The target is the A subunit of a type IIA topoisomerase (DNA gyrase/topo II, topoisomerase IV) from Euryarchaeota.

Target sequence: MGSYFRGDVLLAPLCIAPGRGQKTRPVVVLATRGRSDLVVSPVSGSPPFEGPVVPLSLTDFSEGGLALSGDSYLLTTRICTIRAADVVGKKGRLSEEAIRELLP

Starting minibinder: RPRRLISPREAILRVLERIIAFIEAIRGFSRLVRRVARLYEKLREGRATRRDRRKIENVMEVFDDMEPGDDPEDVARRMERIVNQ

In silico complex, binder last:
Amino acid sequence: MGSYFRGDVLLAPLCIAPGRGQKTRPVVVLATRGRSDLVVSPVSGSPPFEGPVVPLSLTDFSEGGLALSGDSYLLTTRICTIRAADVVGKKGRLSEEAIRELLP
Amino acid sequence: RPRRLISPREAILRVLERIIAFIEAIRGFSRLVRRVARLYEKLREGRATRRDRRKIENVMEVFDDMEPGDDPEDVARRMERIVNQ
Repeated sequence: MGSYFRGDVLLAPLCIAPGRGQKTRPVVVLATRGRSDLVVSPVSGSPPFEGPVVPLSLTDFSEGGLALSGDSYLLTTRICTIRAADVVGKKGRLSEEAIRELLP
Repeated sequence: RPRRLISPREAILRVLERIIAFIEAIRGFSRLVRRVARLYEKLREGRATRRDRRKIENVMEVFDDMEPGDDPEDVARRMERIVNQ
């Protein structure tokens, strides 16, 4: 089982809305809890109608990235806990500056 | 607080512009383009109803969920069903 750290950007199954089922989505690790759980914030190509608009760009990454179809947004109002075992893969990692500036 | 301040309205309008460009690249969807452009203008002018906002959210979600290899016409038809509700 791989180790994940605050600032890692992963693909993981996540249910953002009731009744829609799970979909594999990008997430940013905010914290680890114990050996098995991650506190994550989802990333979406859709900005929220309400709450903070936190854009992510390739310049925020020190490794990898997410620029598949355009702009991405960190959904800080949708923070949740997932299991590390459910992570599909790692897409990259935010720079230390981005971690400090963008993550709660 | 985000380091790049942009209003939610401005961010959503930018996504809608990209959706319009996506639909315009597909032959035969000019009516859909006009319907999405109407939602864009309503939002820009502060006239979007709650029903309009739900349509915008759902259309953006379809666009965001698009994967490489998806048929663009199938994606556009799903947007069309949303807008026509």

None of these binders has been made or assayed, and all structures and outcomes are predictions.

The first variant, Ile12Trp+Arg53Lys+Asp65Glu, ranks worse than the starting design. Originally, binder Ile12 in helix 1 rests against target Pro47 and Phe49, while in helix 3 Arg53 meets the same phenylalanine and Asp65 forms a salt bridge with target Lys23. The variant cannot be placed reliably. Tryptophan may be too bulky, but the replacements are not separated here. The starting design remains the current lead.

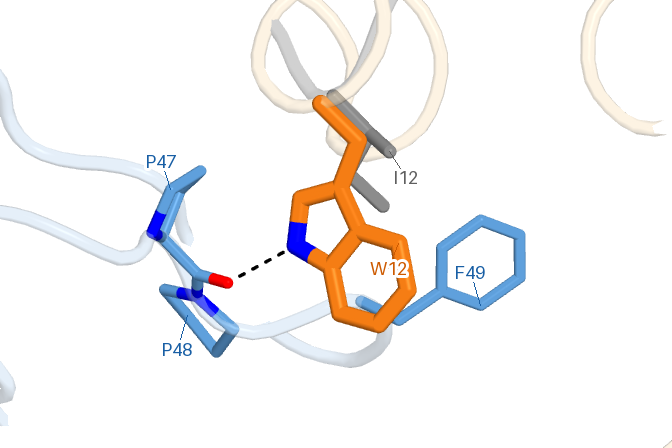
Ile12Trp is shown with the old side chain in gray, the new one in orange, and target Pro47, Pro48 and Phe49 in blue. Here and below, any dashes link polar atoms that lie close in one sampled model; a bond that most other predictions lack is treated as absent in the text.

With Arg18Tyr, predicted binding is weaker. This helix 1 arginine hydrogen-bonds to the backbone of target Ser69, lies against target Gly70 and pairs with target Asp71. Tyrosine lacks the positive charge for that salt bridge, which may be why no dependable binding mode emerges.

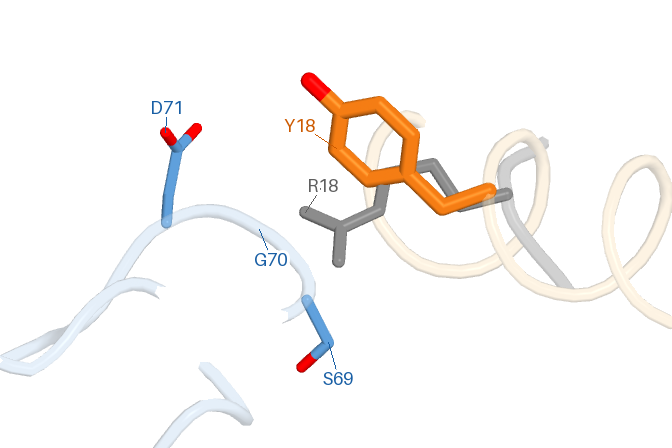
Arg18Tyr is shown beside target Ser69, Gly70 and Asp71.

Arg4Tyr leaves predicted affinity about the same. Neither side chain makes a persistent target contact from this position in the binder's N-terminal loop. A salt bridge appears between binder Glu61 and target Arg25 without evident benefit, and the replacement is dropped.

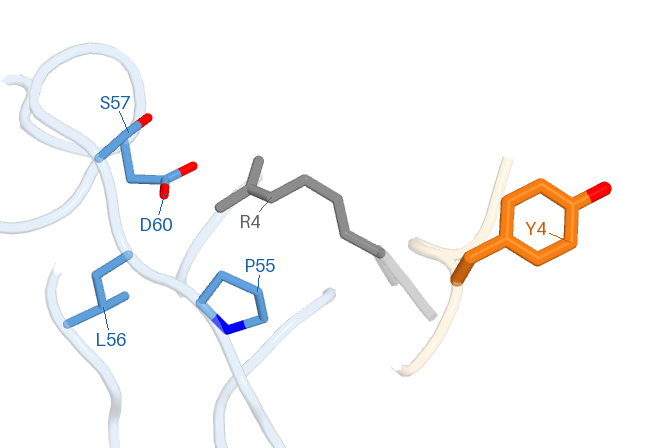
Arg4Tyr appears with target Pro55, Leu56, Ser57 and Asp60.

Leu5Ile increases predicted affinity greatly and becomes the current lead. Leucine has no stable partner, whereas isoleucine sits against target Pro52. Binder Ile6 also gains a backbone hydrogen bond with target Val53, and binder Pro8 and Met60 reach target Glu50 and Pro47, respectively. Beta-branched residues favor extended backbones, so isoleucine may help align the loop with the target's strand.

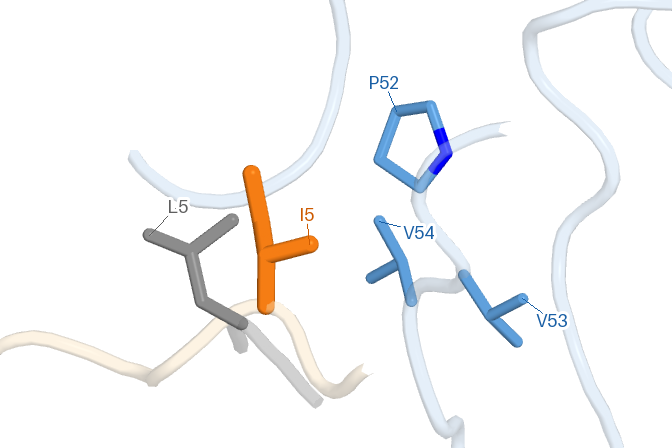
Leu5Ile is shown with target Pro52, Val53 and Val54, the old binder overlaid on the new pose.

Glu57Leu, in helix 3, ranks lower than the current lead. Glutamate and leucine both contact target Phe49. Although a hydrophobic side chain would seem to suit an aromatic neighbor, the contacts do not explain the decline.

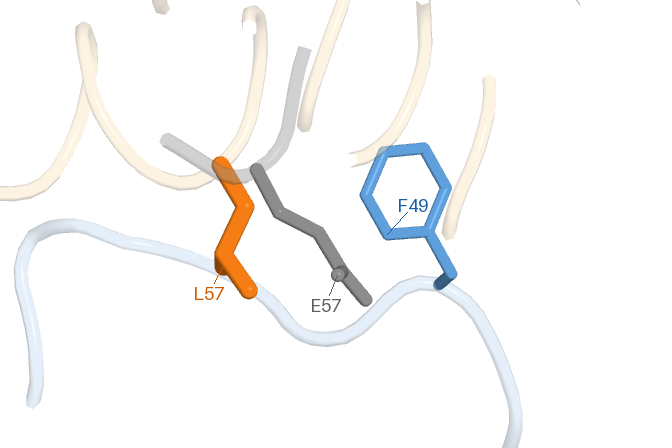
Glu57Leu is shown next to target Phe49.

Arg1Ser is predicted to destabilize the complex severely. Either terminal residue only grazes target Glu101, but other contacts vanish: binder Ile5 with target Pro52, binder Pro8 with target Glu50, and the backbone bond from binder Ile6 to target Val53. The effect seems indirect, perhaps a shift of the whole loop.

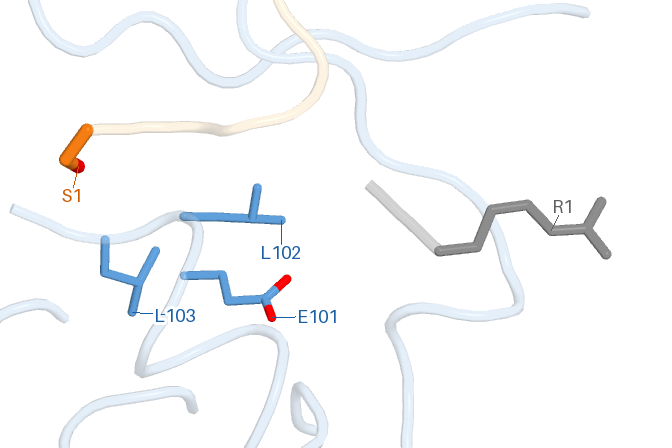
Arg1Ser appears with target Glu101, Leu102 and Leu103, the old binder superimposed on the new pose.

Predicted affinity decreases sharply with Ala11Asp. The helix 1 alanine nestles against target Pro47 and Tyr73, and the variant has no trustworthy placement. Burying a carboxylate against these rings would probably strip away its water with little compensation.

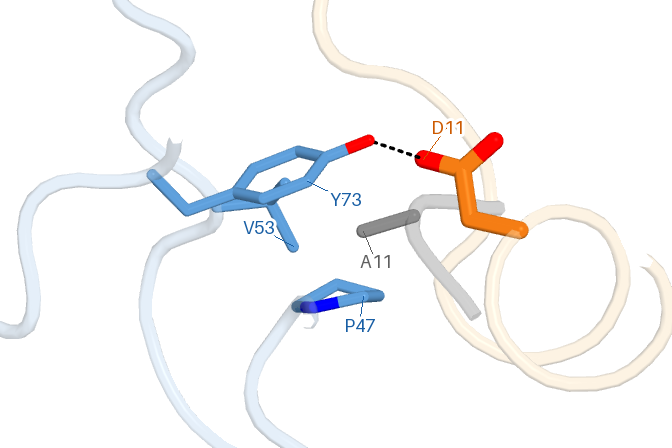
Ala11Asp is shown among target Pro47, Val53 and Tyr73.

Pro2Asn ranks far worse. The loop proline only brushes target Glu101, yet with asparagine the binder's position becomes uncertain. So light a contact hardly explains the loss, and proline's restraint of the backbone may matter more.

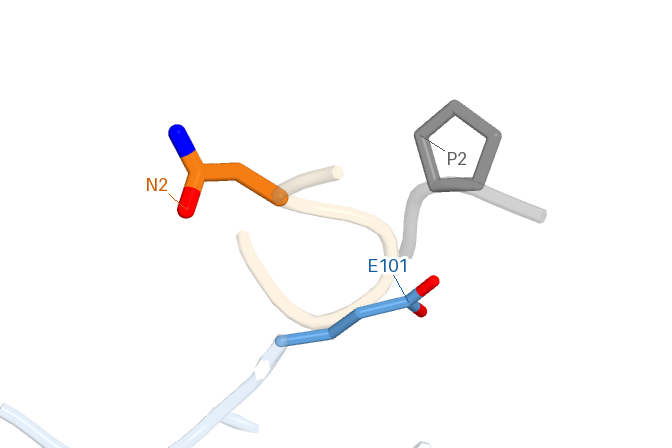
Pro2Asn is shown near target Glu101, the variant overlaid on the earlier design's pose.

Predicted binding is stronger with Pro8Ala, which joins Leu5Ile in the current lead. Near the start of helix 1, proline touches target Phe49, Glu50, Gly51 and Val53, of which alanine keeps only Phe49. Binder Ile6 gains target Tyr73, while binder Arg18 loses target Gly70. A smaller residue may let its neighbors settle more comfortably, even as it makes less contact itself.

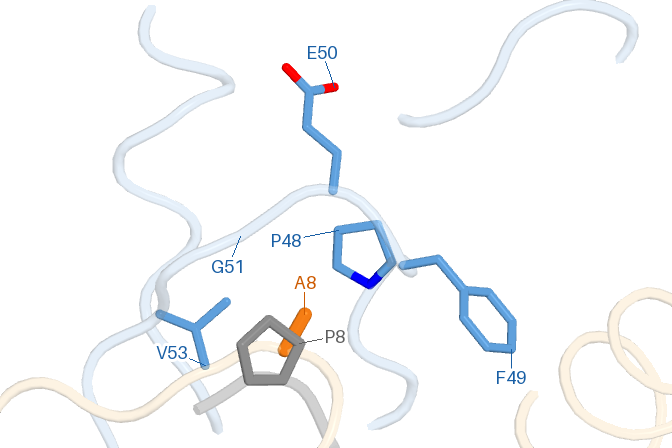
Pro8Ala appears with target Phe49, Glu50, Gly51 and Val53.

Ile6Met makes predicted binding much weaker. The loop isoleucine lies against target Val53, Pro55 and Tyr73 and shares a backbone hydrogen bond with that valine. Methionine merely skims the valine, and binder Arg4, Ile5 and Val15 lose target Leu102, Pro52 and Tyr73, respectively. Hydrophobicity alone appears insufficient without isoleucine's compact, branched shape.

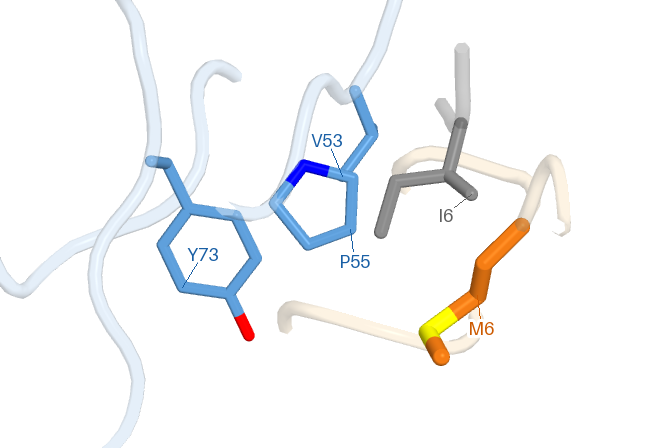
Ile6Met is shown with target Val53, Pro55 and Tyr73.

At the same position, Ile6Arg ranks far lower. Isoleucine's contacts give way to an unresolved binding mode. Arginine is long and flexible like methionine and adds a charge, a likely mismatch for this largely nonpolar patch.

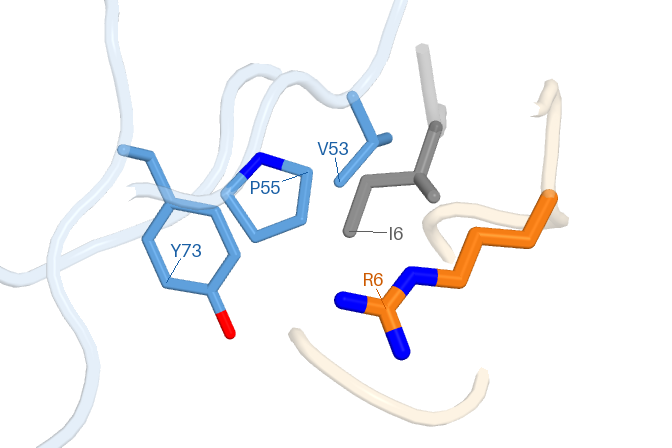
Ile6Arg is shown beside target Val53, Pro55 and Tyr73.

Glu57Leu+Asp65Glu+Asp74Ala is predicted to stabilize the complex, and all three replacements enter the current lead. Binder Leu57 retains contact with target Phe49, and binder Glu65 preserves the salt bridge to target Lys23. Position 74, in helix 4, has no lasting target contact before or after. Binder Asp64 newly touches target Ser46. Glu57Leu alone ranks lower in an earlier background, so context seems to matter, but no single replacement can take the credit.

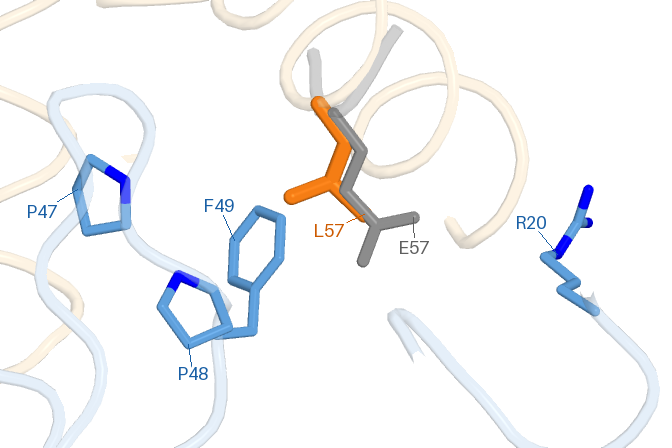
Glu57Leu appears with target Arg20, Pro47, Pro48 and Phe49.

For Ala8Ser+Arg53Lys+Ile56Leu, predicted affinity decreases. Each position still contacts target Phe49, and serine adds a hydrogen bond to its backbone. The contacts leave the loss unexplained, though the cost of burying a hydroxyl or an altered fit around the ring could outweigh the new bond.

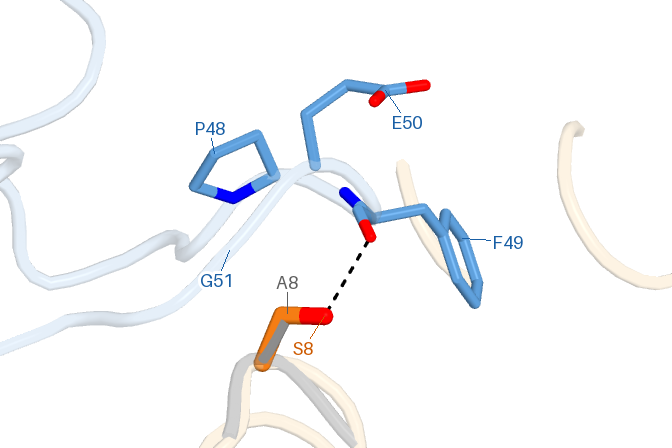
Ala8Ser is shown with target Pro48, Phe49, Glu50 and Gly51.

Ala8Leu+Arg14Trp+Arg53Ile ranks much worse. In the current lead, Ala8 and Arg53 touch target Phe49, while Arg14 of helix 1 lightly meets target Pro55 and Tyr73. The variant yields no convincing complex. Crowding by leucine or tryptophan is plausible, but any of the replacements could be responsible.

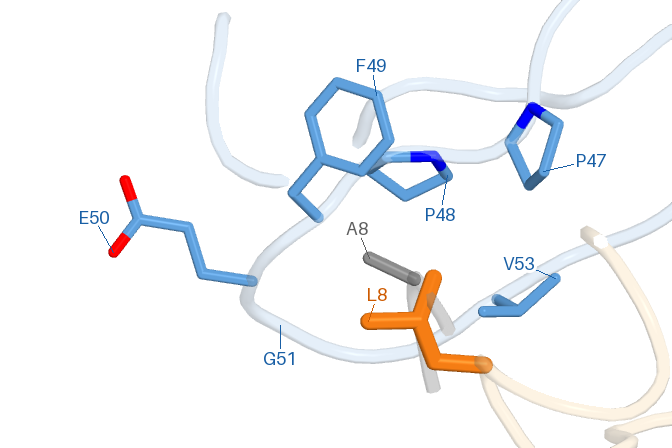
Ala8Leu is shown alongside target Pro47 through Gly51 and Val53.

Pro2Tyr brings a large decrease in predicted affinity. The proline now rests against target Val54 and Leu102, and with tyrosine the binder cannot be positioned with confidence. Since both asparagine and tyrosine fare badly, proline's compact, rigid ring is probably what counts.

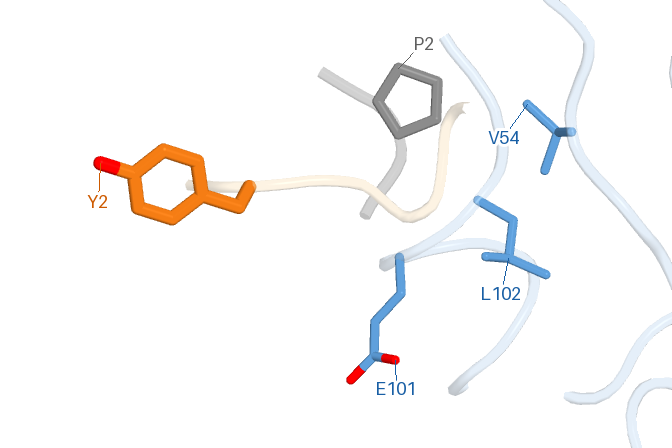
Pro2Tyr appears with target Val54, Glu101 and Leu102, the variant superimposed on the earlier design's pose.

Ile5Val ranks about level with the current lead, which keeps its isoleucine. Both residues contact target Pro52. Valine is smaller but also beta-branched, supporting the idea that branching near the backbone matters more than size here.

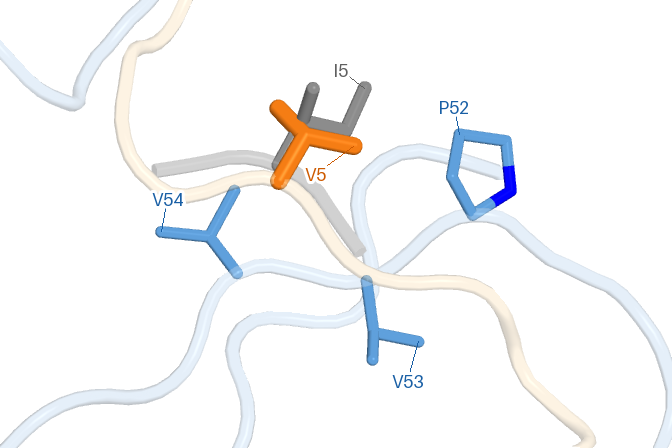
Ile5Val is shown beside target Pro52, Val53 and Val54.

With Pro2Leu+Ile6Leu+Asp64Glu, predicted binding is far weaker. The variant, which has no reliable placement, alters the loop residues that meet target Val53 through Pro55 and Leu102. It also lengthens Asp64 of helix 3, which hydrogen-bonds to the backbone of target Gly45 and touches target Ser46. Earlier variants make binder positions 2 and 6 likely contributors, while the effect of Asp64Glu alone is unknown.

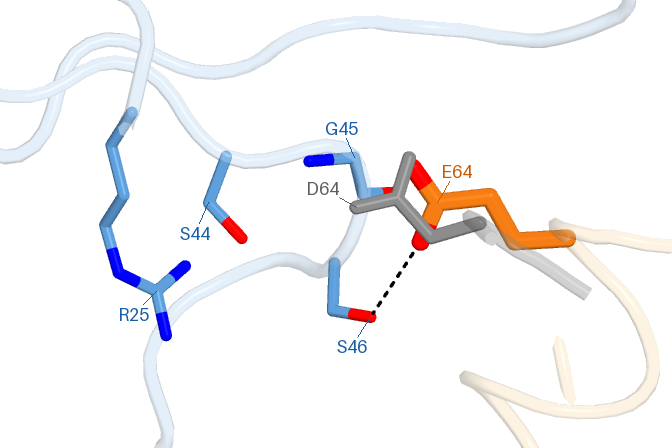
Asp64Glu is shown with target Arg25, Ser44, Gly45 and Ser46.

The best design overall carries Leu5Ile+Pro8Ala+Glu57Leu+Asp65Glu+Asp74Ala. It ranks far better than the start, and its interface is predicted with confidence.

Final sequence: RPRRIISAREAILRVLERIIAFIEAIRGFSRLVRRVARLYEKLREGRATRRDRRKILNVMEVFDEMEPGDDPEAVARRMERIVNQ

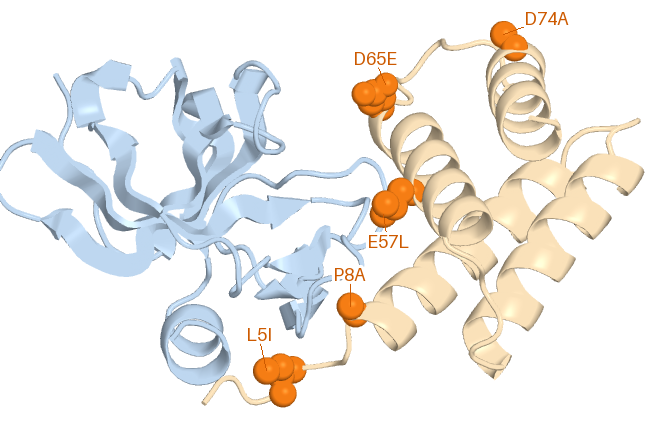
The whole final complex is shown with the target in pale blue, the binder in pale orange, and side chains that differ from the start as orange spheres.

Against this target, the predictions favor an N-terminal binder loop running along target Pro52 through Pro55. It does best with proline at position 2, beta-branched isoleucine or valine at 5, and isoleucine at 6, whose backbone bonds to target Val53. Binder Arg1 seems to support this loop indirectly.

They also favor close, mostly nonpolar packing around target Pro47, Phe49 and Tyr73. The binder supplies small alanines at 8 and 11, backed by Ile12, Val15, Leu43, Arg53, Ile56, Leu57 and Met60.

Polar contacts complete the modelled interface. Binder Arg3 and Arg4 pair with target Glu101 and Asp60, although position 4 tolerates tyrosine in the starting design. Binder Arg18 and Asp64 hydrogen-bond to the target backbone at Ser69 and Gly45, and acidic residues at binder positions 61 and 65 face target Lys23.

The predictions argue against replacing binder Pro2, placing long, flexible side chains at 6, or introducing serine at 1, aspartate at 11 or tyrosine at 18. Added bulk at 8, 12 and 14 is also suspect, though that evidence comes only from combined replacements.